Mutations in an antibody Fv designed against a Caballeronia DUF1488 family protein

The target was a DUF1488 family protein from Caballeronia.

Target sequence: MSADQRGVTFVLASKYGSVECTILRATLEACFWLPPNADDAKTLKIFHDGADRIQAIALRKLLAHPAARLELTTADFLRG

Starting Fv, numbered sequentially along each chain: VH: EVQLVESGGGLVQPGKSLKLSCEASGFNFSNDMMHWVRQAPGRGLESVAYIRDDDDDIKYADAVKGRFTVSRDNAKNLLFLQMNILKSEDTAMYYCARGYEAKLYWGQGTMVTVSS VL: DIQMTQSPSSLPASLGDRVTINCQASQDSSERVNWYQQKPGKAPKLLIYYTDKTADGVPSRFSGSGSGRDSSFTISSLESEDIGSYYCQQFDSGDITFGPGTKLEIK

Computed backbone of the complex, before any changes:
Amino acid sequence: MSADQRGVTFVLASKYGSVECTILRATLEACFWLPPNADDAKTLKIFHDGADRIQAIALRKLLAHPAARLELTTADFLRG
Amino acid sequence: EVQLVESGGGLVQPGKSLKLSCEASGFNFSNDMMHWVRQAPGRGLESVAYIRDDDDDIKYADAVKGRFTVSRDNAKNLLFLQMNILKSEDTAMYYCARGYEAKLYWGQGTMVTVSS
Amino acid sequence: DIQMTQSPSSLPASLGDRVTINCQASQDSSERVNWYQQKPGKAPKLLIYYTDKTADGVPSRFSGSGSGRDSSFTISSLESEDIGSYYCQQFDSGDITFGPGTKLEIK
Repeated sequence: MSADQRGVTFVLASKYGSVECTILRATLEACFWLPPNADDAKTLKIFHDGADRIQAIALRKLLAHPAARLELTTADFLRG
Repeated sequence: EVQLVESGGGLVQPGKSLKLSCEASGFNFSNDMMHWVRQAPGRGLESVAYIRDDDDDIKYADAVKGRFTVSRDNAKNLLFLQMNILKSEDTAMYYCARGYEAKLYWGQGTMVTVSS
Repeated sequence: DIQMTQSPSSLPASLGDRVTINCQASQDSSERVNWYQQKPGKAPKLLIYYTDKTADGVPSRFSGSGSGRDSSFTISSLESEDIGSYYCQQFDSGDITFGPGTKLEIK
């Protein structure tokens, strides 16, 4: 998995195969309180600290809306 | 249900110390951003300190730098604020707050009065 | 560091009025703005978060909006229980900043 200016890209493994997922930097900032202008190492640390929840949300989104690639936005986390 | 309960406030003389505690329940306390926010009587809200990790993502308001120390015990779900060299300007209600999903969740506060 | 202004500082209003409170940040941050109501002797209560999202259990008469540096908070029809102080708050990771507050009073 990798971090860049767009966010963190990772592979979601499921019984239906592997899906490439990206959690957007804006989502990490709003929902995981990532510092603005955080370097890649800090971004990956915050991703790893929240990985169980991120993967659960990604799987829920995939099952509701099957896709070849997923993008995780603030709407996926801020459901109010 | 998220619950945050502050304790350790009281009346104290200038130059003395107090340690505030905040007991957290109803959520996974580890890795959440935690804050101390204060409000002087009749005044607005002011951020005092925040912490994500013991040695990373820690910051203090200028007015308390060098005097206050924030820390946490994730095994016991406790947030602390050690307040040294207290001044009359530190008189306030002190709130513990949890940062989660673009929101702050607040405790009920503990009152600190610094007076001769 | 981001500075927040808030206007008006005091707002006398009548029951049933539409009330608007404005908040301005020193930098673009309108998406990451929360609004709180505070009654005397009580902790702040979250009403609106992330600009325009209503917190659980908050009546629909409360709303928020924002663009760029500017945010606003609206009560569509003022009720007597809405009296209190209102604060905007922005966040940039752990860096949180509150507006100076608006005291809402019955005229």

All structures and binding effects here were computed, and would need to be confirmed by experiment.

In round 1, what heavy G99A did was reduce predicted binding. Gly99, in CDR-H3, had only grazed target Trp33, whereas the added methyl group rested against it. Contacts shifted elsewhere: heavy Glu101 gained a backbone hydrogen bond with target Cys31 but stopped packing against target Arg53, and light Asp92 left target Pro36. These mixed changes did not clearly explain the decline.

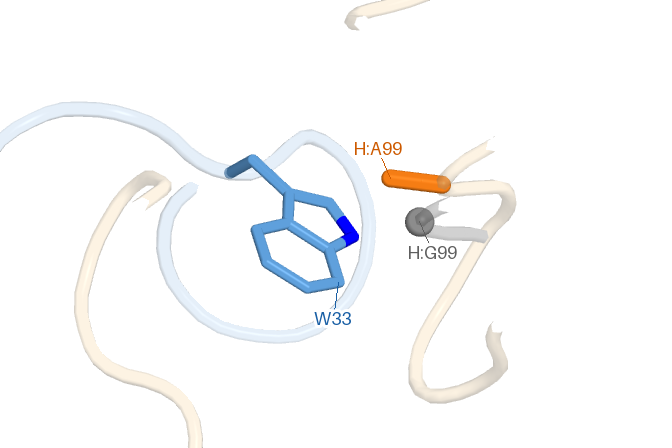
Heavy G99A beside target Trp33, with the old side chain in gray, the new one in orange and the target in blue. Each close-up shows one of several predicted models, with close polar atoms joined by dashes; the text follows the consensus of the predictions, so the two can differ.

Round 2 combined heavy R52K and G99A with light Y50I and S93L, which in silico lowered affinity sharply. No reliable complex was obtained. Heavy Arg52, in CDR-H2, had hydrogen-bonded to the backbone of target Phe32 and Trp33, light Ser93 had also bonded to the Trp33 backbone, and light Tyr50 had covered target Ala30 and Leu78. Lysine lacks arginine's branched array of donors and leucine has no hydroxyl, so lost hydrogen bonds may have contributed.

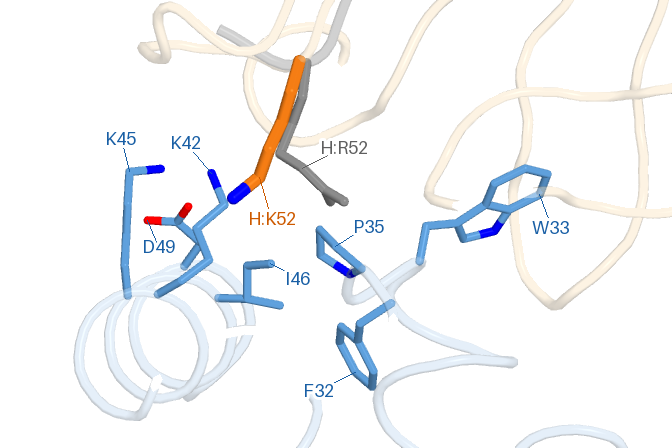
Heavy R52K, laid onto the earlier pose, near target Phe32, Trp33, Lys42 and Ile46.

The round 3 variant carried heavy G99A and A102F with light K53R and F91Y. Its predicted binding was judged better, and it became the incumbent. Heavy Ala102, in CDR-H3, had touched target Leu78 and made a backbone hydrogen bond with Ala30. Phenylalanine instead spread across target Ala30, Cys31, Thr74, Phe77 and Leu78, a largely nonpolar helical patch suited to an aromatic ring. Light Tyr91, in CDR-L3, kept the contact with target Trp33 and added a hydrogen bond to the Ala30 backbone. Heavy Ala99 lay against target Trp33, and light Arg53 stayed on target Leu78. The new ring and hydroxyl plausibly helped, but neither was tested separately.

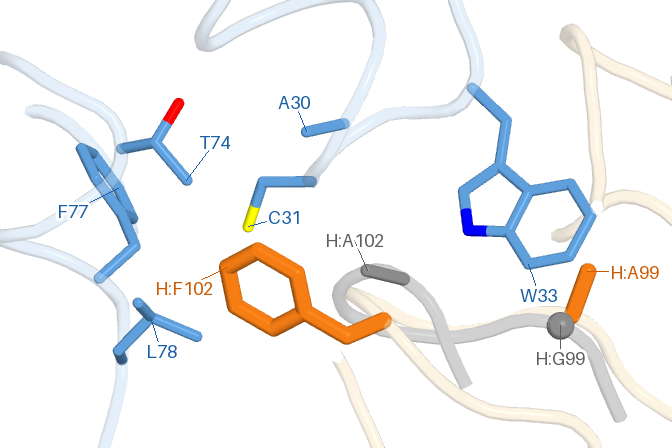
Heavy A102F and G99A with target Ala30, Cys31, Trp33, Thr74, Phe77 and Leu78.

In round 4, light R32K, Y49M, Y50L and I96N were expected to lower affinity greatly, and the model could not place the variant with confidence. In the incumbent, light Arg32 had contacted target Ala30, framework Tyr49 the backbone of target Arg79, Tyr50 target Thr74 and Leu78, and Ile96 target Trp33. Removing both rings and putting a polar amide beside the tryptophan may have eroded this surface.

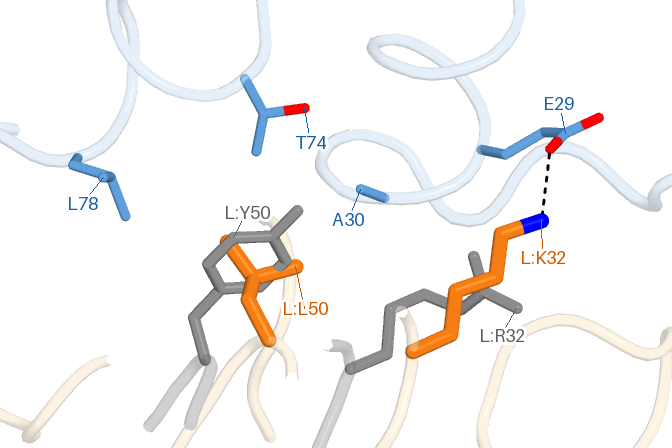
Light Y50L and R32K near target Glu29, Ala30, Thr74 and Leu78.

The round 5 variant, with heavy N31I, E101D and F102L and light Y91H, was predicted to bind far less tightly than the incumbent. Its position on the target was uncertain. Heavy Glu101 had formed a salt bridge with target Arg53, which the shorter aspartate might not reach, and leucine offered less surface than heavy Phe102. The mutations also altered the binder's contacts with target Asp49 and Ala30, so no single cause could be assigned.

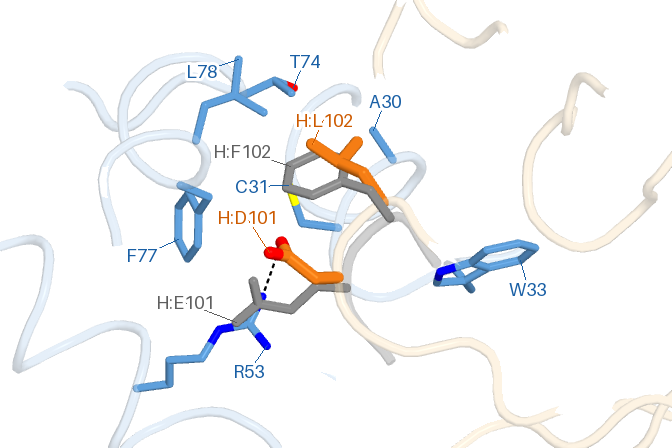
Heavy F102L and E101D with target Cys31, Trp33, Arg53, Phe77 and Leu78.

What heavy N31R and R52I with light Y91M and S93K did in round 6 was greatly reduce predicted binding. No dependable binding mode emerged. Heavy Asn31 had rested on target Asp49, while the other original residues had hydrogen-bonded to the target backbone at Ala30, Phe32 and Trp33. Isoleucine and methionine side chains cannot donate such bonds, a possible reason for the loss.

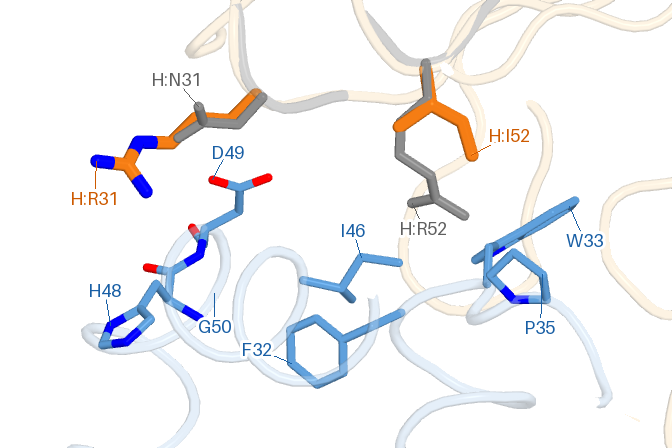
Heavy R52I and N31R, laid onto the earlier pose, near target Phe32, Trp33, Ile46 and Asp49.

Round 7 tested light R32L alone, which in silico lowered affinity sharply. The complex could no longer be modelled reliably. Arg32, in CDR-L1, had only packed against target Ala30 in the incumbent, but had paired with target Glu29 in the starting design. Its long, charged side chain may therefore have mattered more than the incumbent's contacts suggested.

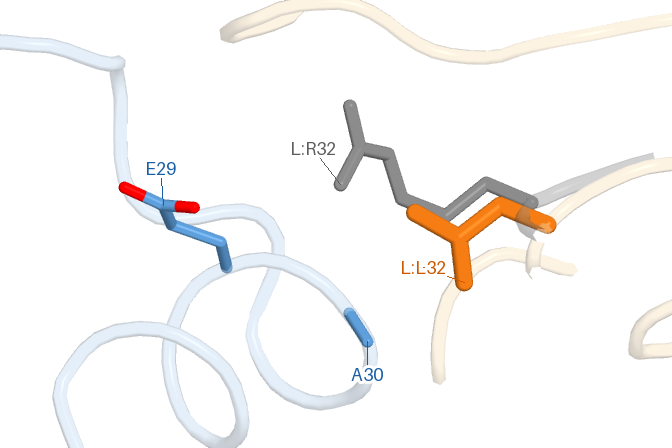
Light R32L, laid onto the earlier pose, beside target Glu29 and Ala30.

In round 8, heavy D53S was compared with the incumbent, and its predicted binding was judged worse. This CDR-H2 position exchanged a salt bridge with target Lys45 for a hydrogen bond to target Asp49, and heavy Asn31 lost its contact with Asp49. In this background, the neutral bond apparently did not compensate.

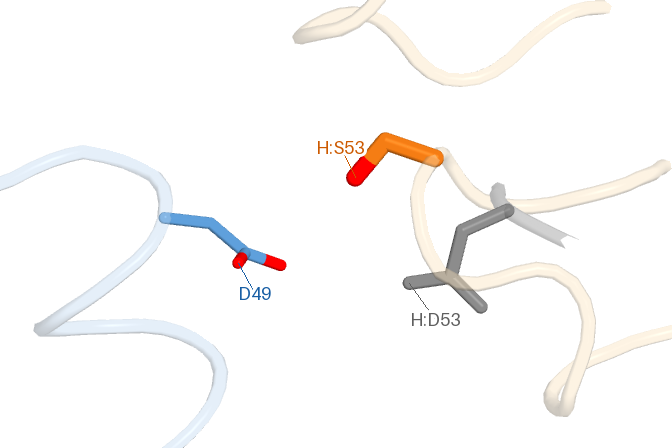
Heavy D53S beside target Asp49, with the old binder laid onto the new pose.

In round 9, heavy N28K, N31K and D53S with light T54L were expected to raise affinity, and all were carried forward. In CDR-H1, position 28 had made no lasting contact, but as lysine it formed a salt bridge with target Asp52, while Lys31 took over the packing against target Asp49. Heavy Ser53 now hydrogen-bonded to both target Lys45 and Asp49. Light Leu54 made no stable contact. Since D53S alone had been unfavorable, the gain presumably depended on its partners, perhaps the lysines facing the acidic side of this target helix.

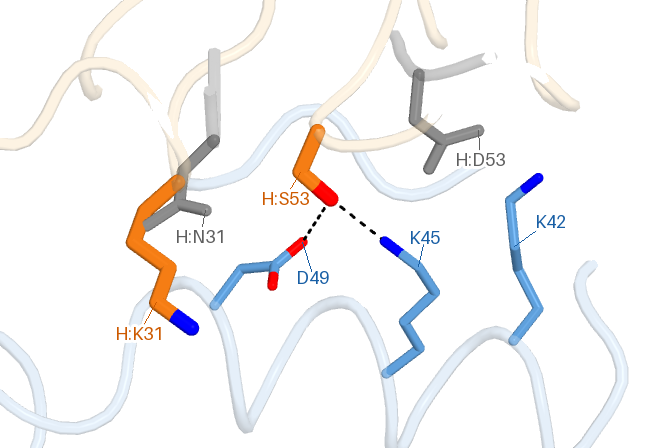
Heavy D53S and N31K with target Lys42, Lys45 and Asp49.

Taken alone, light S30N in round 10 gave a variant predicted to bind more tightly, and it became the incumbent. Neither serine nor asparagine at this CDR-L1 position held a contact with the target. However, light Arg32 regained its salt bridge with target Glu29, and light Ser93 bonded to the target Trp33 backbone, suggesting an indirect effect on loop positioning.

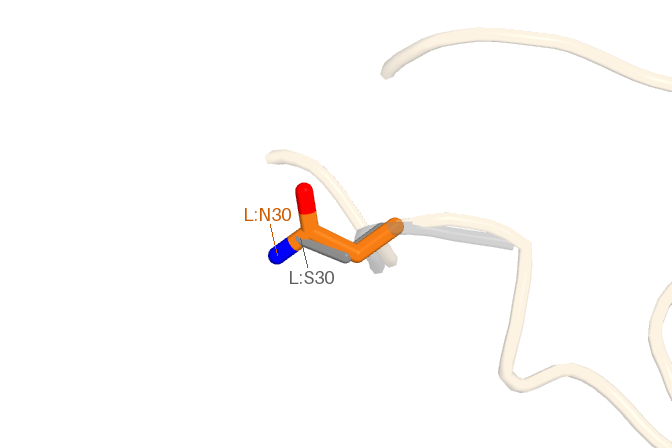
Light S30N, with no target residue close enough to be drawn.

In round 11, what heavy K28G, M33R and S53T with light Y91L did was weaken predicted binding severely. No trustworthy structure resulted. Glycine could not keep the salt bridge to target Asp52, nor leucine the hydrogen bond to target Ala30. Arginine brought a charge to where heavy Met33 had met target Trp33, and threonine added bulk near target Lys45 and Asp49. Any of these could have contributed.

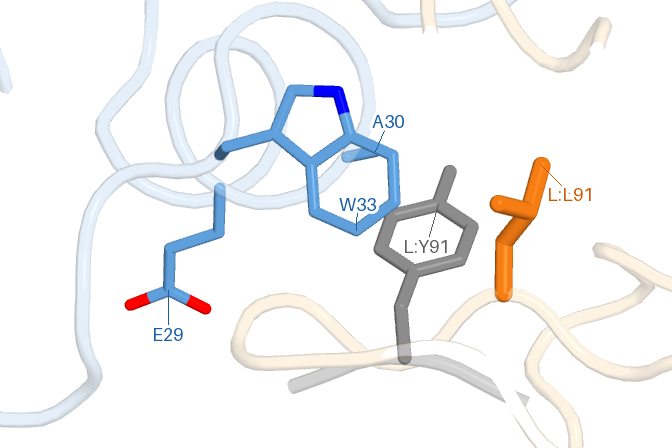
Light Y91L near target Glu29, Ala30 and Trp33.

Round 12 joined heavy D54T and F102L with light R32Y and Y50S, and computed affinity fell steeply. The variant could not be confidently positioned. It gave up the charges that had paired heavy Asp54 with target Lys45 and light Arg32 with target Glu29, along with both rings covering target Thr74 and Leu78. Electrostatic and nonpolar contacts probably suffered together.

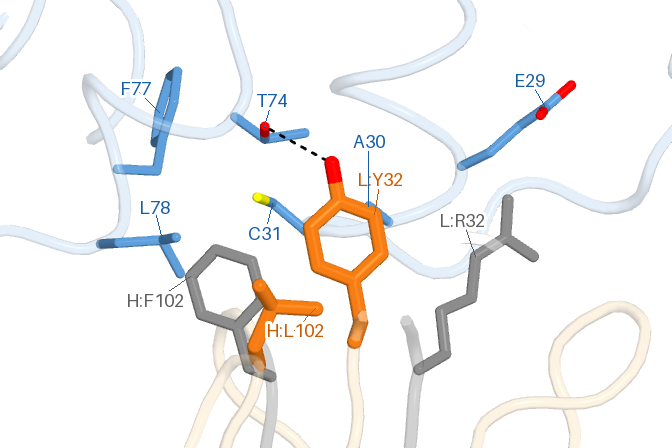
Heavy F102L and light R32Y with target Glu29, Ala30, Cys31, Thr74, Phe77 and Leu78.

In round 13, heavy M33L was set against the incumbent, and its modelled binding was judged worse. Both residues at this CDR-H1 position packed against target Trp33. Elsewhere, light Tyr49 gained contact with target Leu78 and light Arg32 packed less against target Glu29. Flexible, unbranched methionine may have fitted the indole ring better.

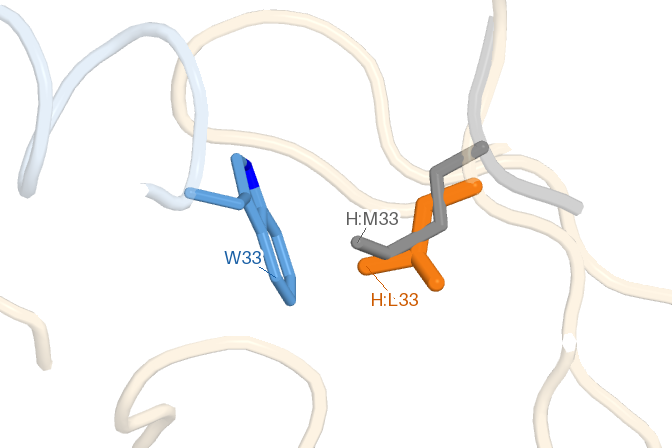
Heavy M33L beside target Trp33.

In round 14, heavy K103Y was expected to raise affinity, and it was retained. Both lysine and tyrosine at this CDR-H3 position only skimmed target Trp33. Light Arg32 and Tyr91 gained packing against target Ala30, while other contacts were lost, including that of heavy Leu104 with target Trp33. The benefit was probably indirect, as the contacts offered no clear explanation.

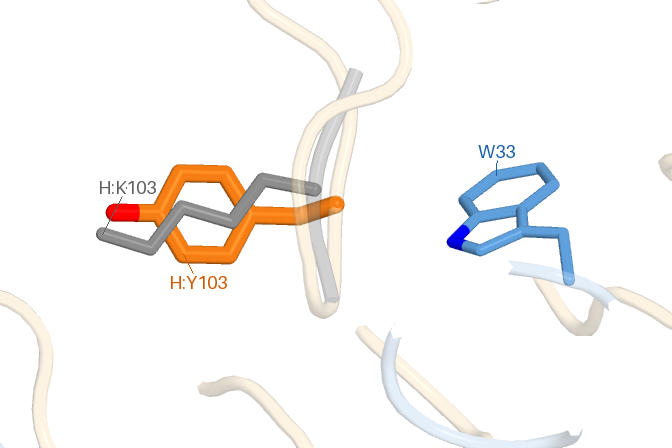
Heavy K103Y near target Trp33.

Round 15 repeated heavy M33L on the new incumbent, and the variant was predicted to bind less tightly. Leucine still lay against target Trp33, and no other contact changed. The contacts thus left the result unexplained, though it was consistent with a subtle shape preference for methionine.

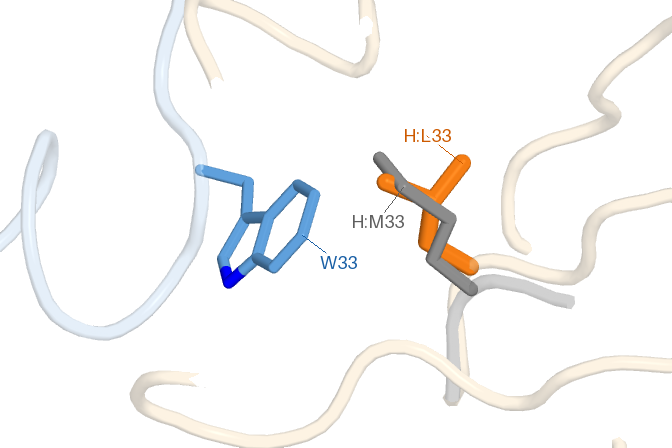
Heavy M33L next to target Trp33 in the Tyr103 background.

What heavy S53D with light N30Y, R32I and Y91H did in round 16 was reduce predicted binding greatly. Light Tyr30 gained contacts with target Ala26 and Glu29, light Ile32 stayed on target Ala30, and light His91 kept the backbone bond to Ala30 but no longer packed against it. Heavy Asp53 formed a salt bridge with target Lys45 but gave up the bond to Asp49, and heavy Lys28 lost target Asp52. The new contacts evidently did not offset the losses, and removing light Arg32 may have contributed, as round 7 suggested.

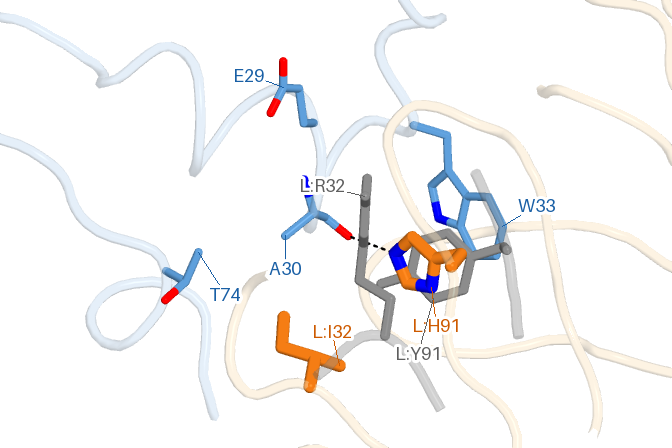
Light Y91H and R32I with target Glu29, Ala30, Trp33 and Thr74.

The best design was the round 14 variant, predicted to bind far better than the start and modelled with a confident interface. It carried heavy N28K, N31K, D53S, G99A, A102F and K103Y, and light S30N, K53R, T54L and F91Y.

Final sequence: VH: EVQLVESGGGLVQPGKSLKLSCEASGFKFSKDMMHWVRQAPGRGLESVAYIRSDDDDIKYADAVKGRFTVSRDNAKNLLFLQMNILKSEDTAMYYCARAYEFYLYWGQGTMVTVSS VL: DIQMTQSPSSLPASLGDRVTINCQASQDSNERVNWYQQKPGKAPKLLIYYTDRLADGVPSRFSGSGSGRDSSFTISSLESEDIGSYYCQQYDSGDITFGPGTKLEIK

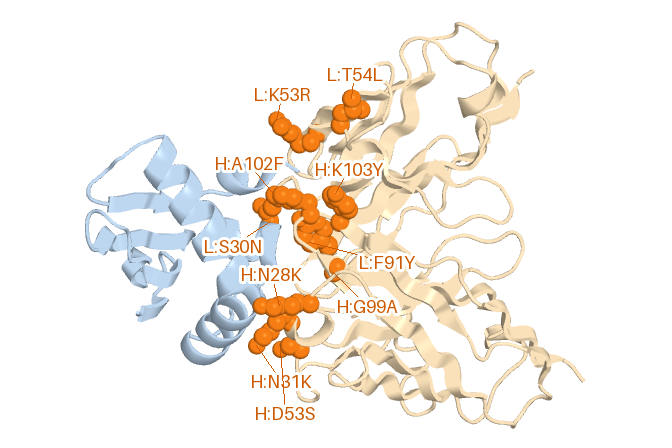
The final complex, with the target in pale blue, the binder in pale orange and side chains differing from the start as orange spheres.

Overall, the predictions favored aromatic cover of the target patch formed by Ala30, Cys31, Thr74, Phe77 and Leu78, supplied by heavy Phe102 and light Tyr50. They favored nonpolar packing around target Trp33, from heavy Met33 and light Tyr91 and Ile96, and hydrogen bonds to the adjacent target backbone, from heavy Arg52 and Glu101 and light Tyr91. Charges in the preferred design were largely complementary: heavy Lys28 and Lys31 faced target Asp52 and Asp49, heavy Asp54 and Asp57 met target Lys45 and Lys42, and heavy Glu101 paired with target Arg53. Single mutations argued against leucine at light 32 or heavy 33, where arginine and methionine were preferred, and against heavy G99A or D53S without accompanying changes. They supported light Asn30 and heavy Tyr103, although these had little or no target contact. Replacing several established polar or aromatic contacts at once was consistently disfavored.